# Variants of a minibinder against a putative thioesterase

The target is a putative thioesterase from Alphaproteobacteria.

Target sequence: MSKSGPSPRSAYSDFQSLQTRWEDNDAYGHMNNIVHYSLIDTAVTNWQRDRGFFDVDDVKFMVVQSGCTYFAEARYPDTVHAGLRVAKIGRTSWTYEIGLFRNEENAAFAEGFFAQVQVDDDTGRPSPIKDTFRQHLEQILVSP

Starting binder: SSDRRFRRLIAVIRIFKAGTDELLFEQRLQRDGDLSADDYLAFAQAVIDALFRIFTNNPELNPPYVRLEVPQKAELLERPN

Backbone model:
Amino acid sequence: MSKSGPSPRSAYSDFQSLQTRWEDNDAYGHMNNIVHYSLIDTAVTNWQRDRGFFDVDDVKFMVVQSGCTYFAEARYPDTVHAGLRVAKIGRTSWTYEIGLFRNEENAAFAEGFFAQVQVDDDTGRPSPIKDTFRQHLEQILVSP
Amino acid sequence: SSDRRFRRLIAVIRIFKAGTDELLFEQRLQRDGDLSADDYLAFAQAVIDALFRIFTNNPELNPPYVRLEVPQKAELLERPN
């Protein structure tokens, strides 16, 4: 899906507050774009950990694509709020979308996505999403 | 070994001017062989290290208005019966 500008906070279902650190800024006071990517990864990981995605031993989750679009700068000591949603859910795969919002701003300064697949740990092949995980993903699935 | 899962791991890092399909930077990473789950994790770290180097060494790509895409593929090792 092509986007021309940042989404508002209302486009996202689940929010986390993430801390910026002084060392995340470069020598000119600008946050390196890898920091934004890392914050997006942290938000997805936190959401998944809190819902037991890492508490099973018969399946694992692999990234098949990721990305980040940068619209504006953030820097220490900005507070970052990560809004999370699921853009689509397939038989074995799904895509998270993440908006990063600084302080009280309603327009995202960065937007990311992570496409993941569930794989069977024994075979290494994609497997149908476990019902419990599908139910969690559906709770934050974007409305048509 | 029974922990060998993949024959090839691929990642393509693409950075575009935001709002367009104008490609500003592209780098392909690839590993071939009899690759394990540990090799997958090491490859994932190599992608992050590459992104760090790209943004550090090309400061013009750090300003707002870029779009990063990282398609990744893990080709499975075919196993005989």
């Amino acid at each position: 899906m092509s986007k021309s500008g940042p989404s508002p906070r209302s486009a996202y279902s689940d929010f986390q507050s993430l801390q910026t650190r002084w060392e995340d800024n470069d020598a000119y006071g600008h946050m390196n774009n890898i920091v934004h990517y890392s914050l997006i990864d942290t938000a997805v990981t936190n959401w998944q950990r809190d819902r037991g995605f890492f508490d099973v031993d018969d399946v694992k989750f692999m990234v098949v694509q990721s990305g980040c679009t940068y619209f504006a700068e953030a820097r220490y000591p900005d507070t970052v709020h990560a809004g999370l949603r699921v853009a689509k859910i397939g038989r074995t795969s799904w895509t998270y979308e993440i908006g990063l919002f600084r302080n009280e701003e309603n327009a995202a300064f960065a937007e990311g996505f992570f496409a993941q697949v569930q794989v069977d740990d024994d075979t290494g092949r994609p497997s149908p999403i476990k019902d419990t995980f599908r139910q969690h993903l559906e709770q934050i699935l974007v409305s048509p | 070994s029974s922990d060998r899962r993949f024959r090839r791991l691929i990642a393509v890092i693409r950075i575009f001017k935001a709002g367009t399909d104008e490609l500003l930077f592209e780098q392909r990473l690839q590993r071939d062989g009899d690759l394990s789950a540990d090799d997958y994790l090491a490859f994932a770290q190599a992608v992050i290290d590459a992104l760090f180097r790209i943004f550090t060494n090309n400061p013009e790509l750090n300003p707002p208005y870029v779009r990063l895409e990282v398609p990744q593929k893990a080709e499975l090792l075919e196993r005989p019966n």

Every structure and every change in binding described here is computed, not measured.

Mutant 1. We begin with p.Tyr40Lys + p.Leu76Ile. On the binder's helix, Tyr40 rests against target Met62 and hydrogen-bonds to the backbone of target Val63, while Leu76, on the third strand, lies against target Gly124 and Arg125. The pair makes predicted binding weaker, so the starting design remains the current lead. The mutant cannot be placed reliably on the target, and either swap could be responsible.

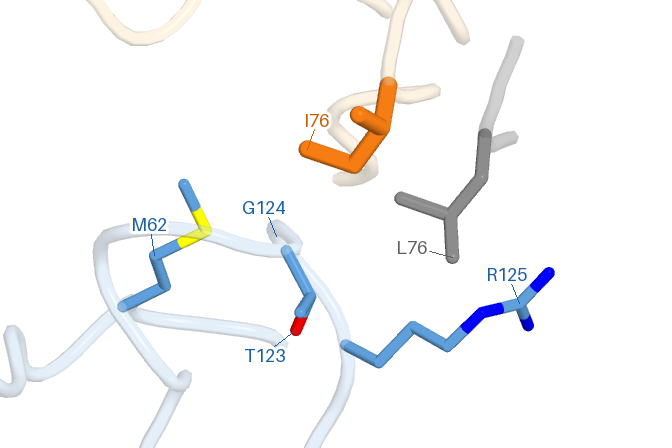
The p.Leu76Ile swap, with the old side chain in gray, the new one in orange, and target Met62, Thr123, Gly124 and Arg125 in blue. Each close-up shows one of several predicted models, with close polar atoms joined by dashes; the discussion ignores those that don't recur across predictions.

Mutant 2. In p.Asn62Asp + p.Leu76Glu, Leu76 changes alongside a loop asparagine that hydrogen-bonds to the backbone of target Asn33. Modelled recognition of the target is far poorer than in the current lead, and no dependable complex emerges. Aspartate lacks the amide's hydrogen-bond donor and glutamate puts a charge at a packing position, so both are plausible causes.

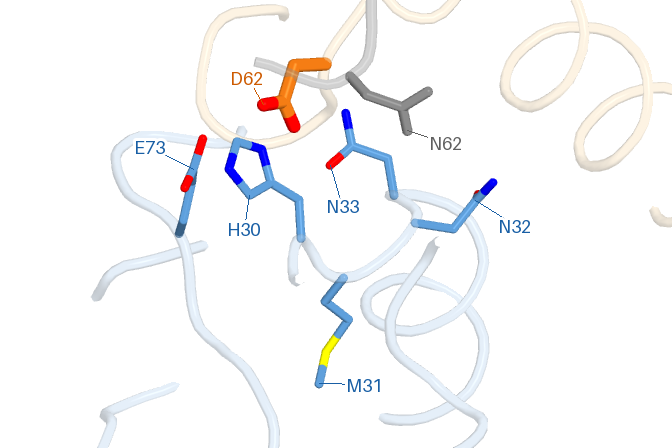
The p.Asn62Asp swap, overlaid on the earlier pose, with target Asn32, Asn33 and Glu73.

Mutant 3. Next, p.Arg67Pro + p.Leu76Phe pairs another change at Leu76 with one at a strand arginine that only grazes target Cys68 and Thr69. This variant is predicted to lose affinity, and its position is uncertain. Proline generally distorts a strand, though its effect cannot be separated from that of the bulkier phenylalanine.

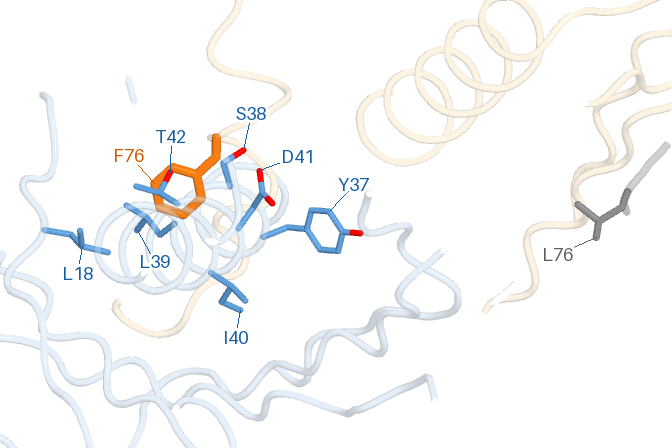
The p.Leu76Phe swap, overlaid on the earlier pose, with target Tyr37, Ser38 and Asp41.

Mutant 4. The single swap p.Phe55His alters a ring on the binder's helix that leans on target Asn33. Carrying it, the binder is expected to bind worse than the current lead. There is no trustworthy geometry to inspect, but a smaller, more polar ring may cover this patch less well.

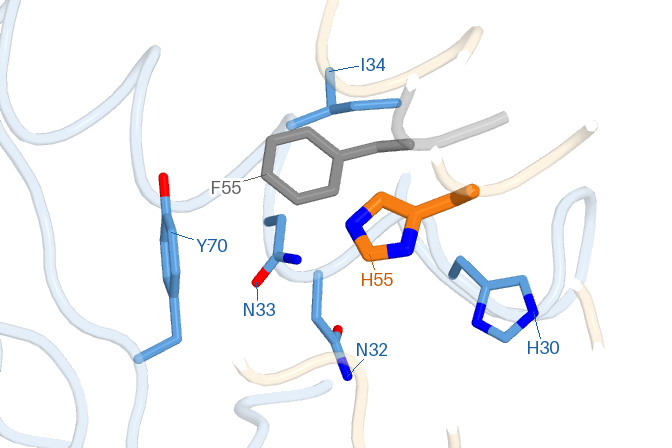
The p.Phe55His swap with target Asn32, Asn33, Ile34 and Tyr70.

Mutant 5. With p.Ala18His we move to a binder loop residue that has no consistent contact with the target. The swap makes computed binding essentially no different. The histidine reaches target Phe71, and binder Arg5 no longer sits near the like charge of target Lys60, yet neither change brings a discernible benefit. The swap is not kept.

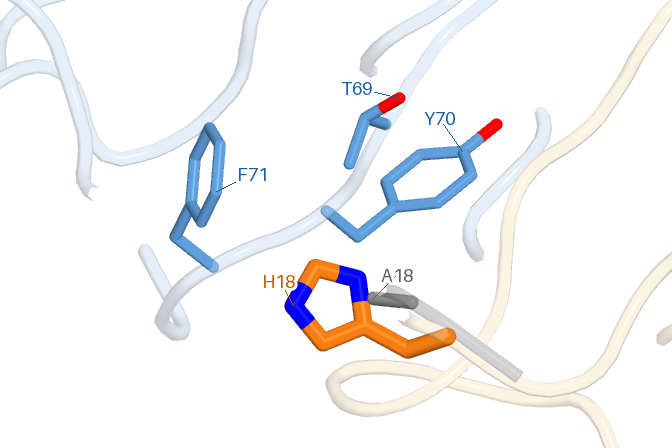
The p.Ala18His swap with target Thr69, Tyr70 and Phe71.

Mutant 6. The swap p.Tyr65Ile replaces a third-strand tyrosine that just brushes target Tyr70 and Phe71. Predicted recognition is about equal to that of the current lead, which stays. Isoleucine makes no lasting contact, suggesting that the ring contributes little. Binder Arg5 again parts from target Lys60.

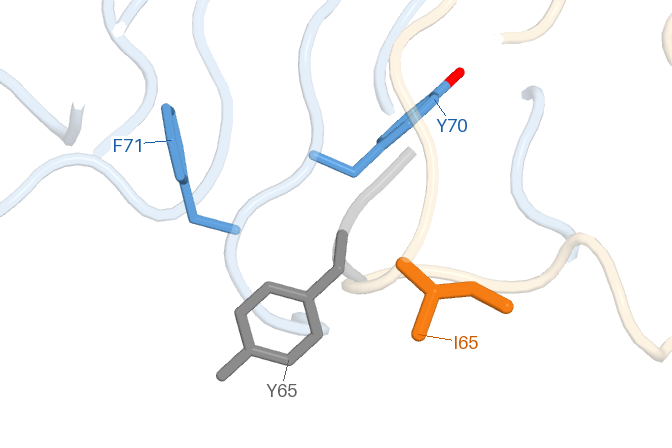
The p.Tyr65Ile swap with target Tyr70 and Phe71.

Mutant 7. Along the same strand, p.Leu68Asp changes a leucine whose side chain meets target Tyr37 and whose backbone pairs with target Cys68. The variant loses affinity in the prediction and has no well-defined placement. The likely trouble is a carboxylate, costly to strip of water, where a hydrophobic side chain shelters the strand pairing.

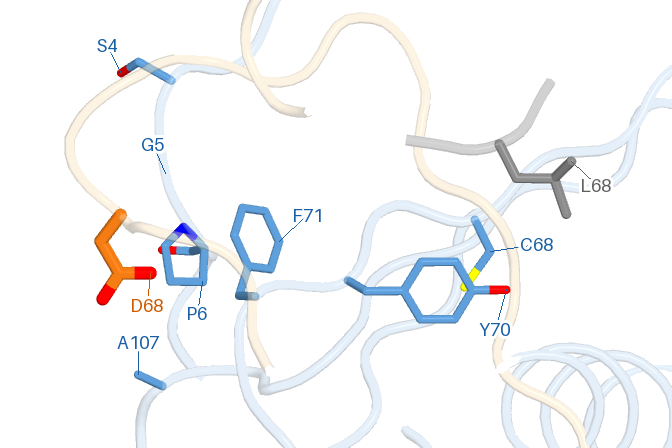
The p.Leu68Asp swap, overlaid on the earlier pose, with target Cys68, Tyr70 and Phe71.

Mutant 8. Both swaps in p.Arg67Val + p.Val70Thr fall on that strand too. Binder Arg67 skims target Cys68 and Thr69, and binder Val70 pairs through its backbone with target Ser66. With these swaps, the binder is predicted to bind worse than the current lead. Both new residues normally suit strands, and without a reliable complex the loss goes unexplained.

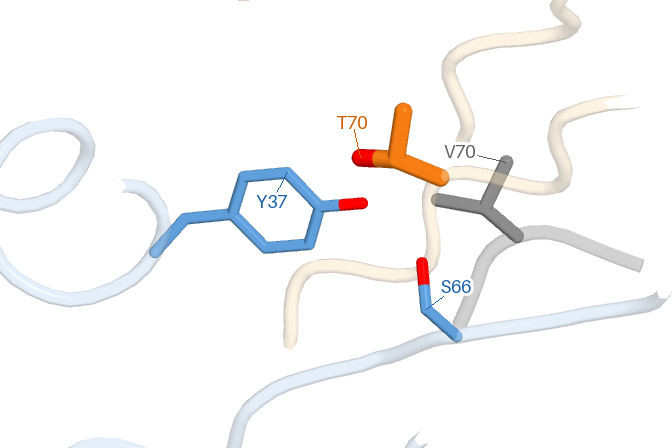
The p.Val70Thr swap with target Tyr37 and Ser66.

Mutant 9. Back on the helix, p.Tyr40Ser + p.Phe52His replaces the tyrosine that engages target Met62 and Val63 and a phenylalanine that sits on target Ile34. Together they leave predicted binding about the same, and neither is retained. Binder His52 still covers target Ile34, but Ser40 has no stable partner and binder Phe6 leaves target Met62. The tyrosine's contacts therefore look dispensable, at least in this combination.

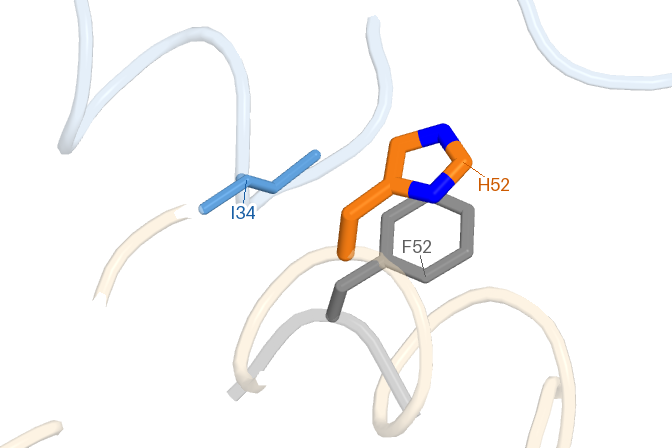
The p.Phe52His swap with target Ile34.

Mutant 10. The swap p.Phe55Ser removes the helix ring that lies against target Asn33. In this variant, computed recognition is poorer than in the current lead, and the binding mode is unresolved. Since histidine also falls short here, the position probably needs a large nonpolar surface, even though its partner is polar.

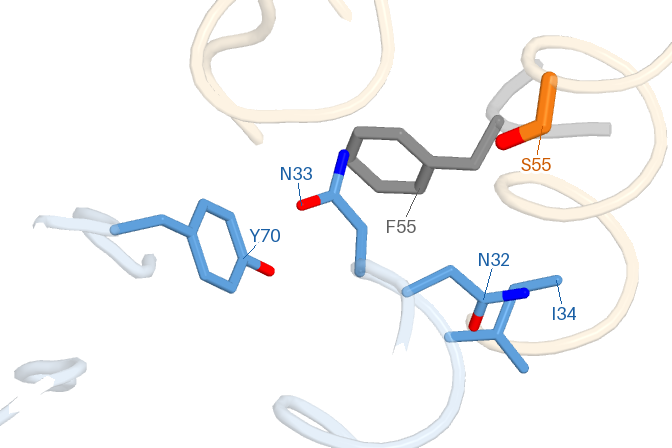
The p.Phe55Ser swap with target Asn32, Asn33, Ile34 and Tyr70.

Mutant 11. In p.Tyr65Leu, leucine replaces the tyrosine at the fringe of target Tyr70 and Phe71. The variant keeps roughly the same predicted affinity, and the current lead stands. Leucine, like isoleucine, finds no regular contact. Elsewhere, binder Arg79 gains a salt bridge to target Asp121 and binder Arg5 moves clear of target Lys60, to no evident advantage.

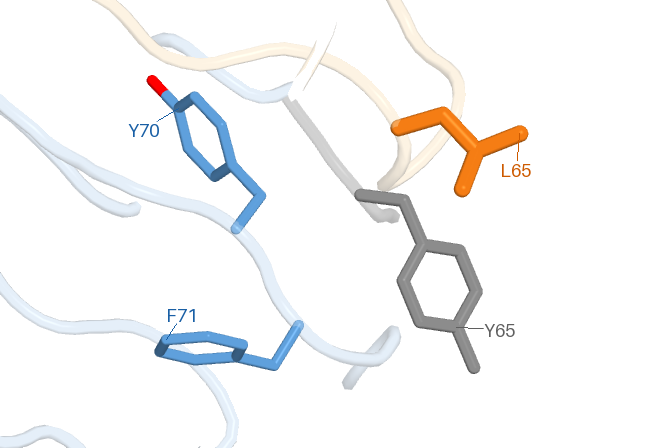
The p.Tyr65Leu swap with target Tyr70 and Phe71.

Mutant 12. The swap p.Gln72Ser shortens a strand residue that lies against target Val63 and shares a backbone hydrogen bond with target Val64. Carrying serine, the binder is expected to bind worse than the current lead, and its placement is doubtful. Serine could make the same backbone bond, which points to lost side-chain packing as the cause.

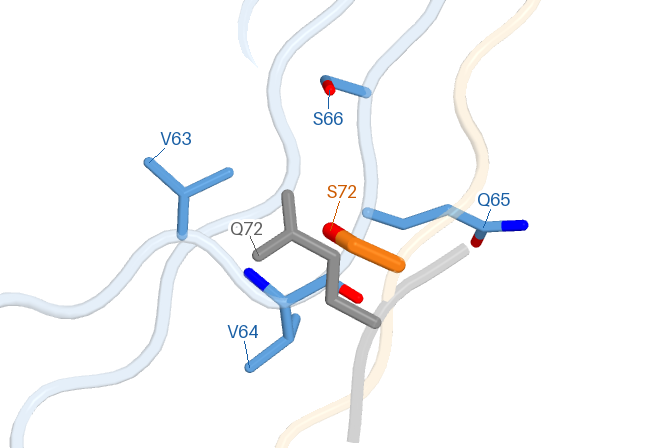
The p.Gln72Ser swap with target Val63, Val64, Gln65 and Ser66.

Mutant 13. In p.Leu51Phe + p.Pro64Lys, the binder gives up a helix leucine nestled against target Ile34 and Tyr37 and a loop proline resting on target Ala72 and Glu73. The swaps make modelled binding far weaker, with no credible arrangement of the complex. The ring may crowd the leucine's site, or the loop may slacken without proline; this mutant cannot tell us which.

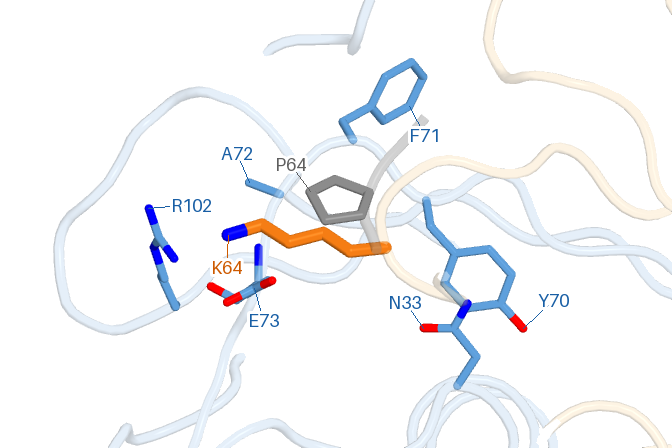
The p.Pro64Lys swap, overlaid on the earlier pose, with target Phe71, Ala72 and Glu73.

Mutant 14. The swap p.Ala37Phe enlarges a helix residue that has no persistent contact with the target. Predicted recognition is greatly improved, and this mutant becomes the current lead. The new ring lies against target Lys60, while binder Arg5 leaves that lysine and settles on target Asp122 and Thr123. Lysine's long aliphatic stem makes a good surface for a ring. That packing probably matters more than the relieved repulsion, which brought no gain in mutants 5, 6 and 11.

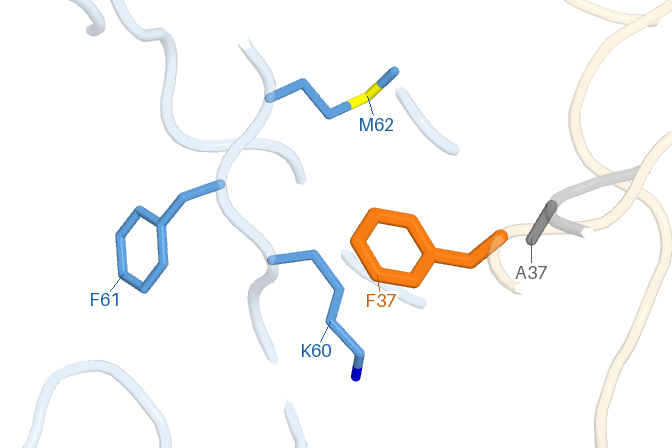
The p.Ala37Phe swap with target Lys60, Phe61 and Met62.

Mutant 15. On this background, p.Leu51Trp + p.Pro71Phe changes the leucine touching target Ile34 and Tyr37 and a strand proline that lightly meets target Val64 and Gln65. The variant suffers a large loss of predicted affinity. Tryptophan adds target Tyr70 to the leucine's partners and phenylalanine reaches target Phe113, but the binder shifts. Its Arg67 now lies on target Thr69 and Phe71, its Leu68 backbone bonds to target Tyr70, and its Arg5 loses hold of target Asp121 through Thr123. As in mutant 13, excess bulk at binder position 51 is a suspect, though again it does not come alone.

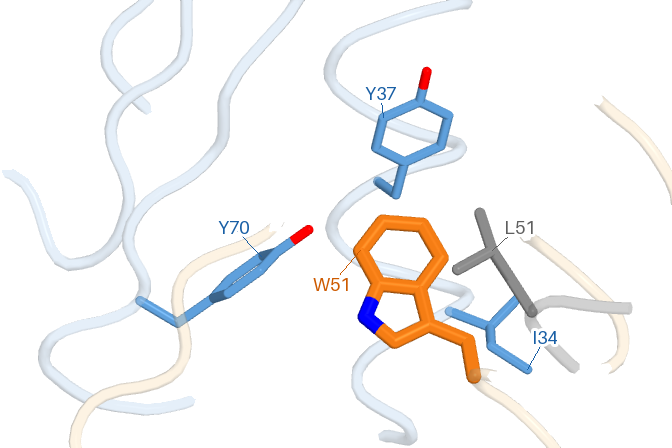
The p.Leu51Trp swap with target Ile34, Tyr37 and Tyr70.

Mutant 16. The pair p.Arg4Ile + p.Tyr65Gly alters the N-terminal loop and the third strand, at residues that make no sustained target contact in the current lead. Carrying both, the binder is predicted to bind better, and it becomes the current lead. Ile4 tucks against target Lys60, Asp121 and Gly124, with a backbone bond to that aspartate, while binder Arg5 gives up its contacts nearby. The backbones of binder Gly65 and Asn62 gain hydrogen bonds to the backbone of target Tyr70 and to target Asn33, respectively. Better loop packing and longer strand pairing could each contribute.

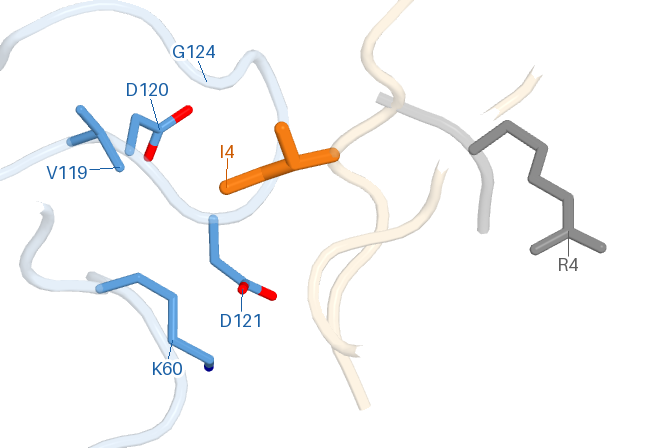
The p.Arg4Ile swap, with the old binder overlaid on the new pose, and target Lys60, Asp121 and Gly124.

Mutant 17. With p.Gln72Trp we return to the glutamine that touches target Val63 and pairs with target Val64. The swap makes no appreciable difference to computed binding and is not carried forward. Tryptophan keeps the backbone bond, spreads over target Val63, Val64 and Gln65, and hydrogen-bonds to target Ser66. Glutamine apparently supplies as much packing as is useful here.

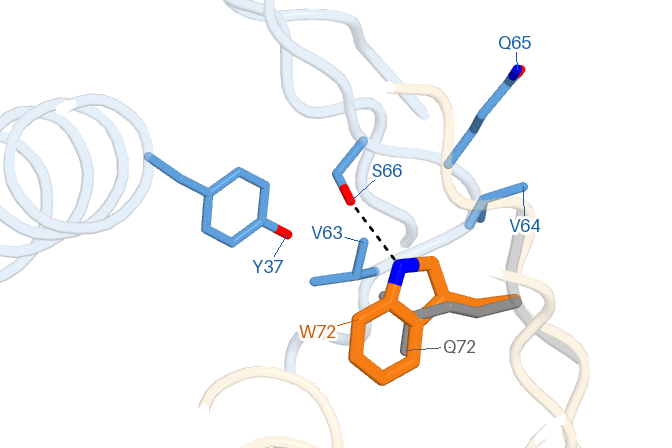
The p.Gln72Trp swap with target Val63, Val64, Gln65 and Ser66.

Mutant 18. The swap p.Gln72Tyr replaces the same glutamine beside target Val63 and Val64. Modelled recognition is about level with that of the current lead, so glutamine stays. Tyrosine touches both valines and preserves the strand pairing, although binder Ile4 loses its backbone bond to target Asp121. Taken with serine and tryptophan, this suggests that the position needs a certain size and gains little beyond it.

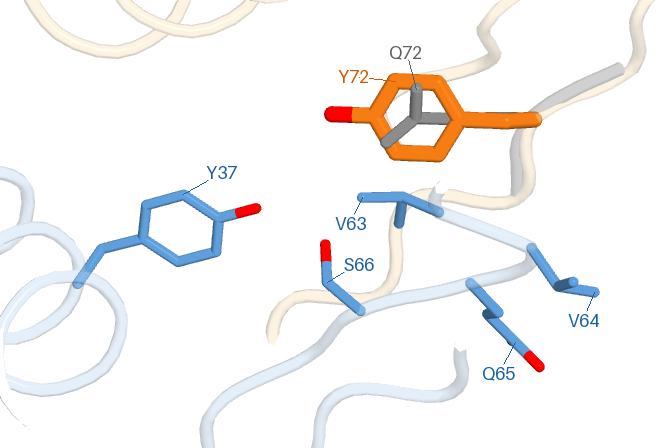
The p.Gln72Tyr swap with target Val63, Val64, Gln65 and Ser66.

Mutant 19. Two loop residues change in p.Asp3Lys + p.Pro63Lys. Binder Asp3 shares a backbone bond with target Asp121 but sits near the like charge of target Asp122, and binder Pro63 hardly reaches target Asn33. With both lysines, the binder is expected to bind better than the current lead, and replaces it. Lys3 keeps the backbone bond and lies against target Asp122 in a salt bridge, while Lys63 takes over binder Asn62's backbone bond to target Asn33. Turning repulsion into attraction is an appealing explanation, but neither swap is tested alone.

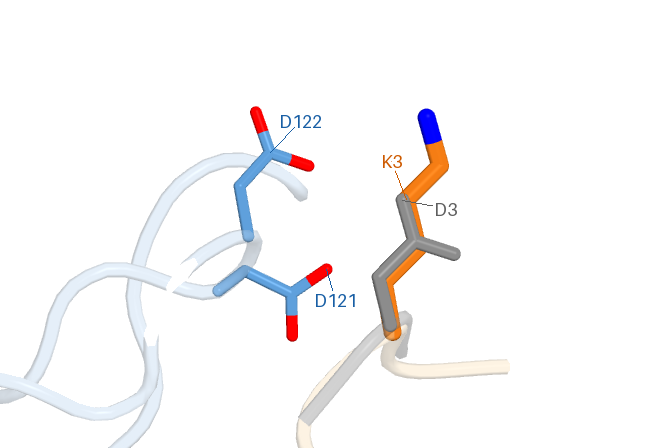
The p.Asp3Lys swap with target Asp121 and Asp122.

The best design overall is mutant 19, which carries p.Asp3Lys + p.Arg4Ile + p.Ala37Phe + p.Pro63Lys + p.Tyr65Gly. It is predicted to bind far better than the start, and its interface is modelled with confidence.

Final binder: SSKIRFRRLIAVIRIFKAGTDELLFEQRLQRDGDLSFDDYLAFAQAVIDALFRIFTNNPELNKPGVRLEVPQKAELLERPN

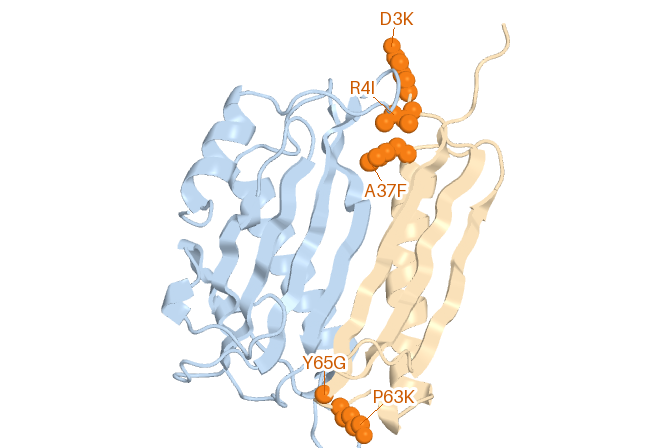
The whole final complex, with the target in pale blue, the binder in pale orange and the side chains that differ from the start as orange spheres.

For this target, the predictions favor a binder strand that pairs with the target's own: binder Gly65, Val66, Leu68, Val70 and Gln72 make backbone bonds along target Tyr70, Cys68, Ser66 and Val64. On that strand they prefer leucine to aspartate at 68, against target Tyr37, and glutamine or something larger at 72, against target Val63.

On the binder's helix they favor nonpolar side chains. Phe37, which ends up on target Lys60 and Met62, is the clearest single gain. Phe55 covers target Asn33 and Ile34, and Leu51 fits against target Ile34 and Tyr37. In the binder's loops, the favored combination has a positive residue at 3 facing target Asp122, a hydrophobic one at 4 beside target Lys60, and hydrogen bonds from residues 61 to 63 to target Asn33, though the loop gains all come from paired swaps.

The predictions argue against histidine or serine at binder position 55, an acid at 68 and a short side chain at 72. Less certainly, since these come only in pairs, they disfavor aromatics at 51 and replacing binder Asn62, Pro64, Arg67, Val70 or Leu76. Extra contact is not enough in itself: the rings added at binder positions 18 and 72 touch more of the target and leave predicted affinity where it was.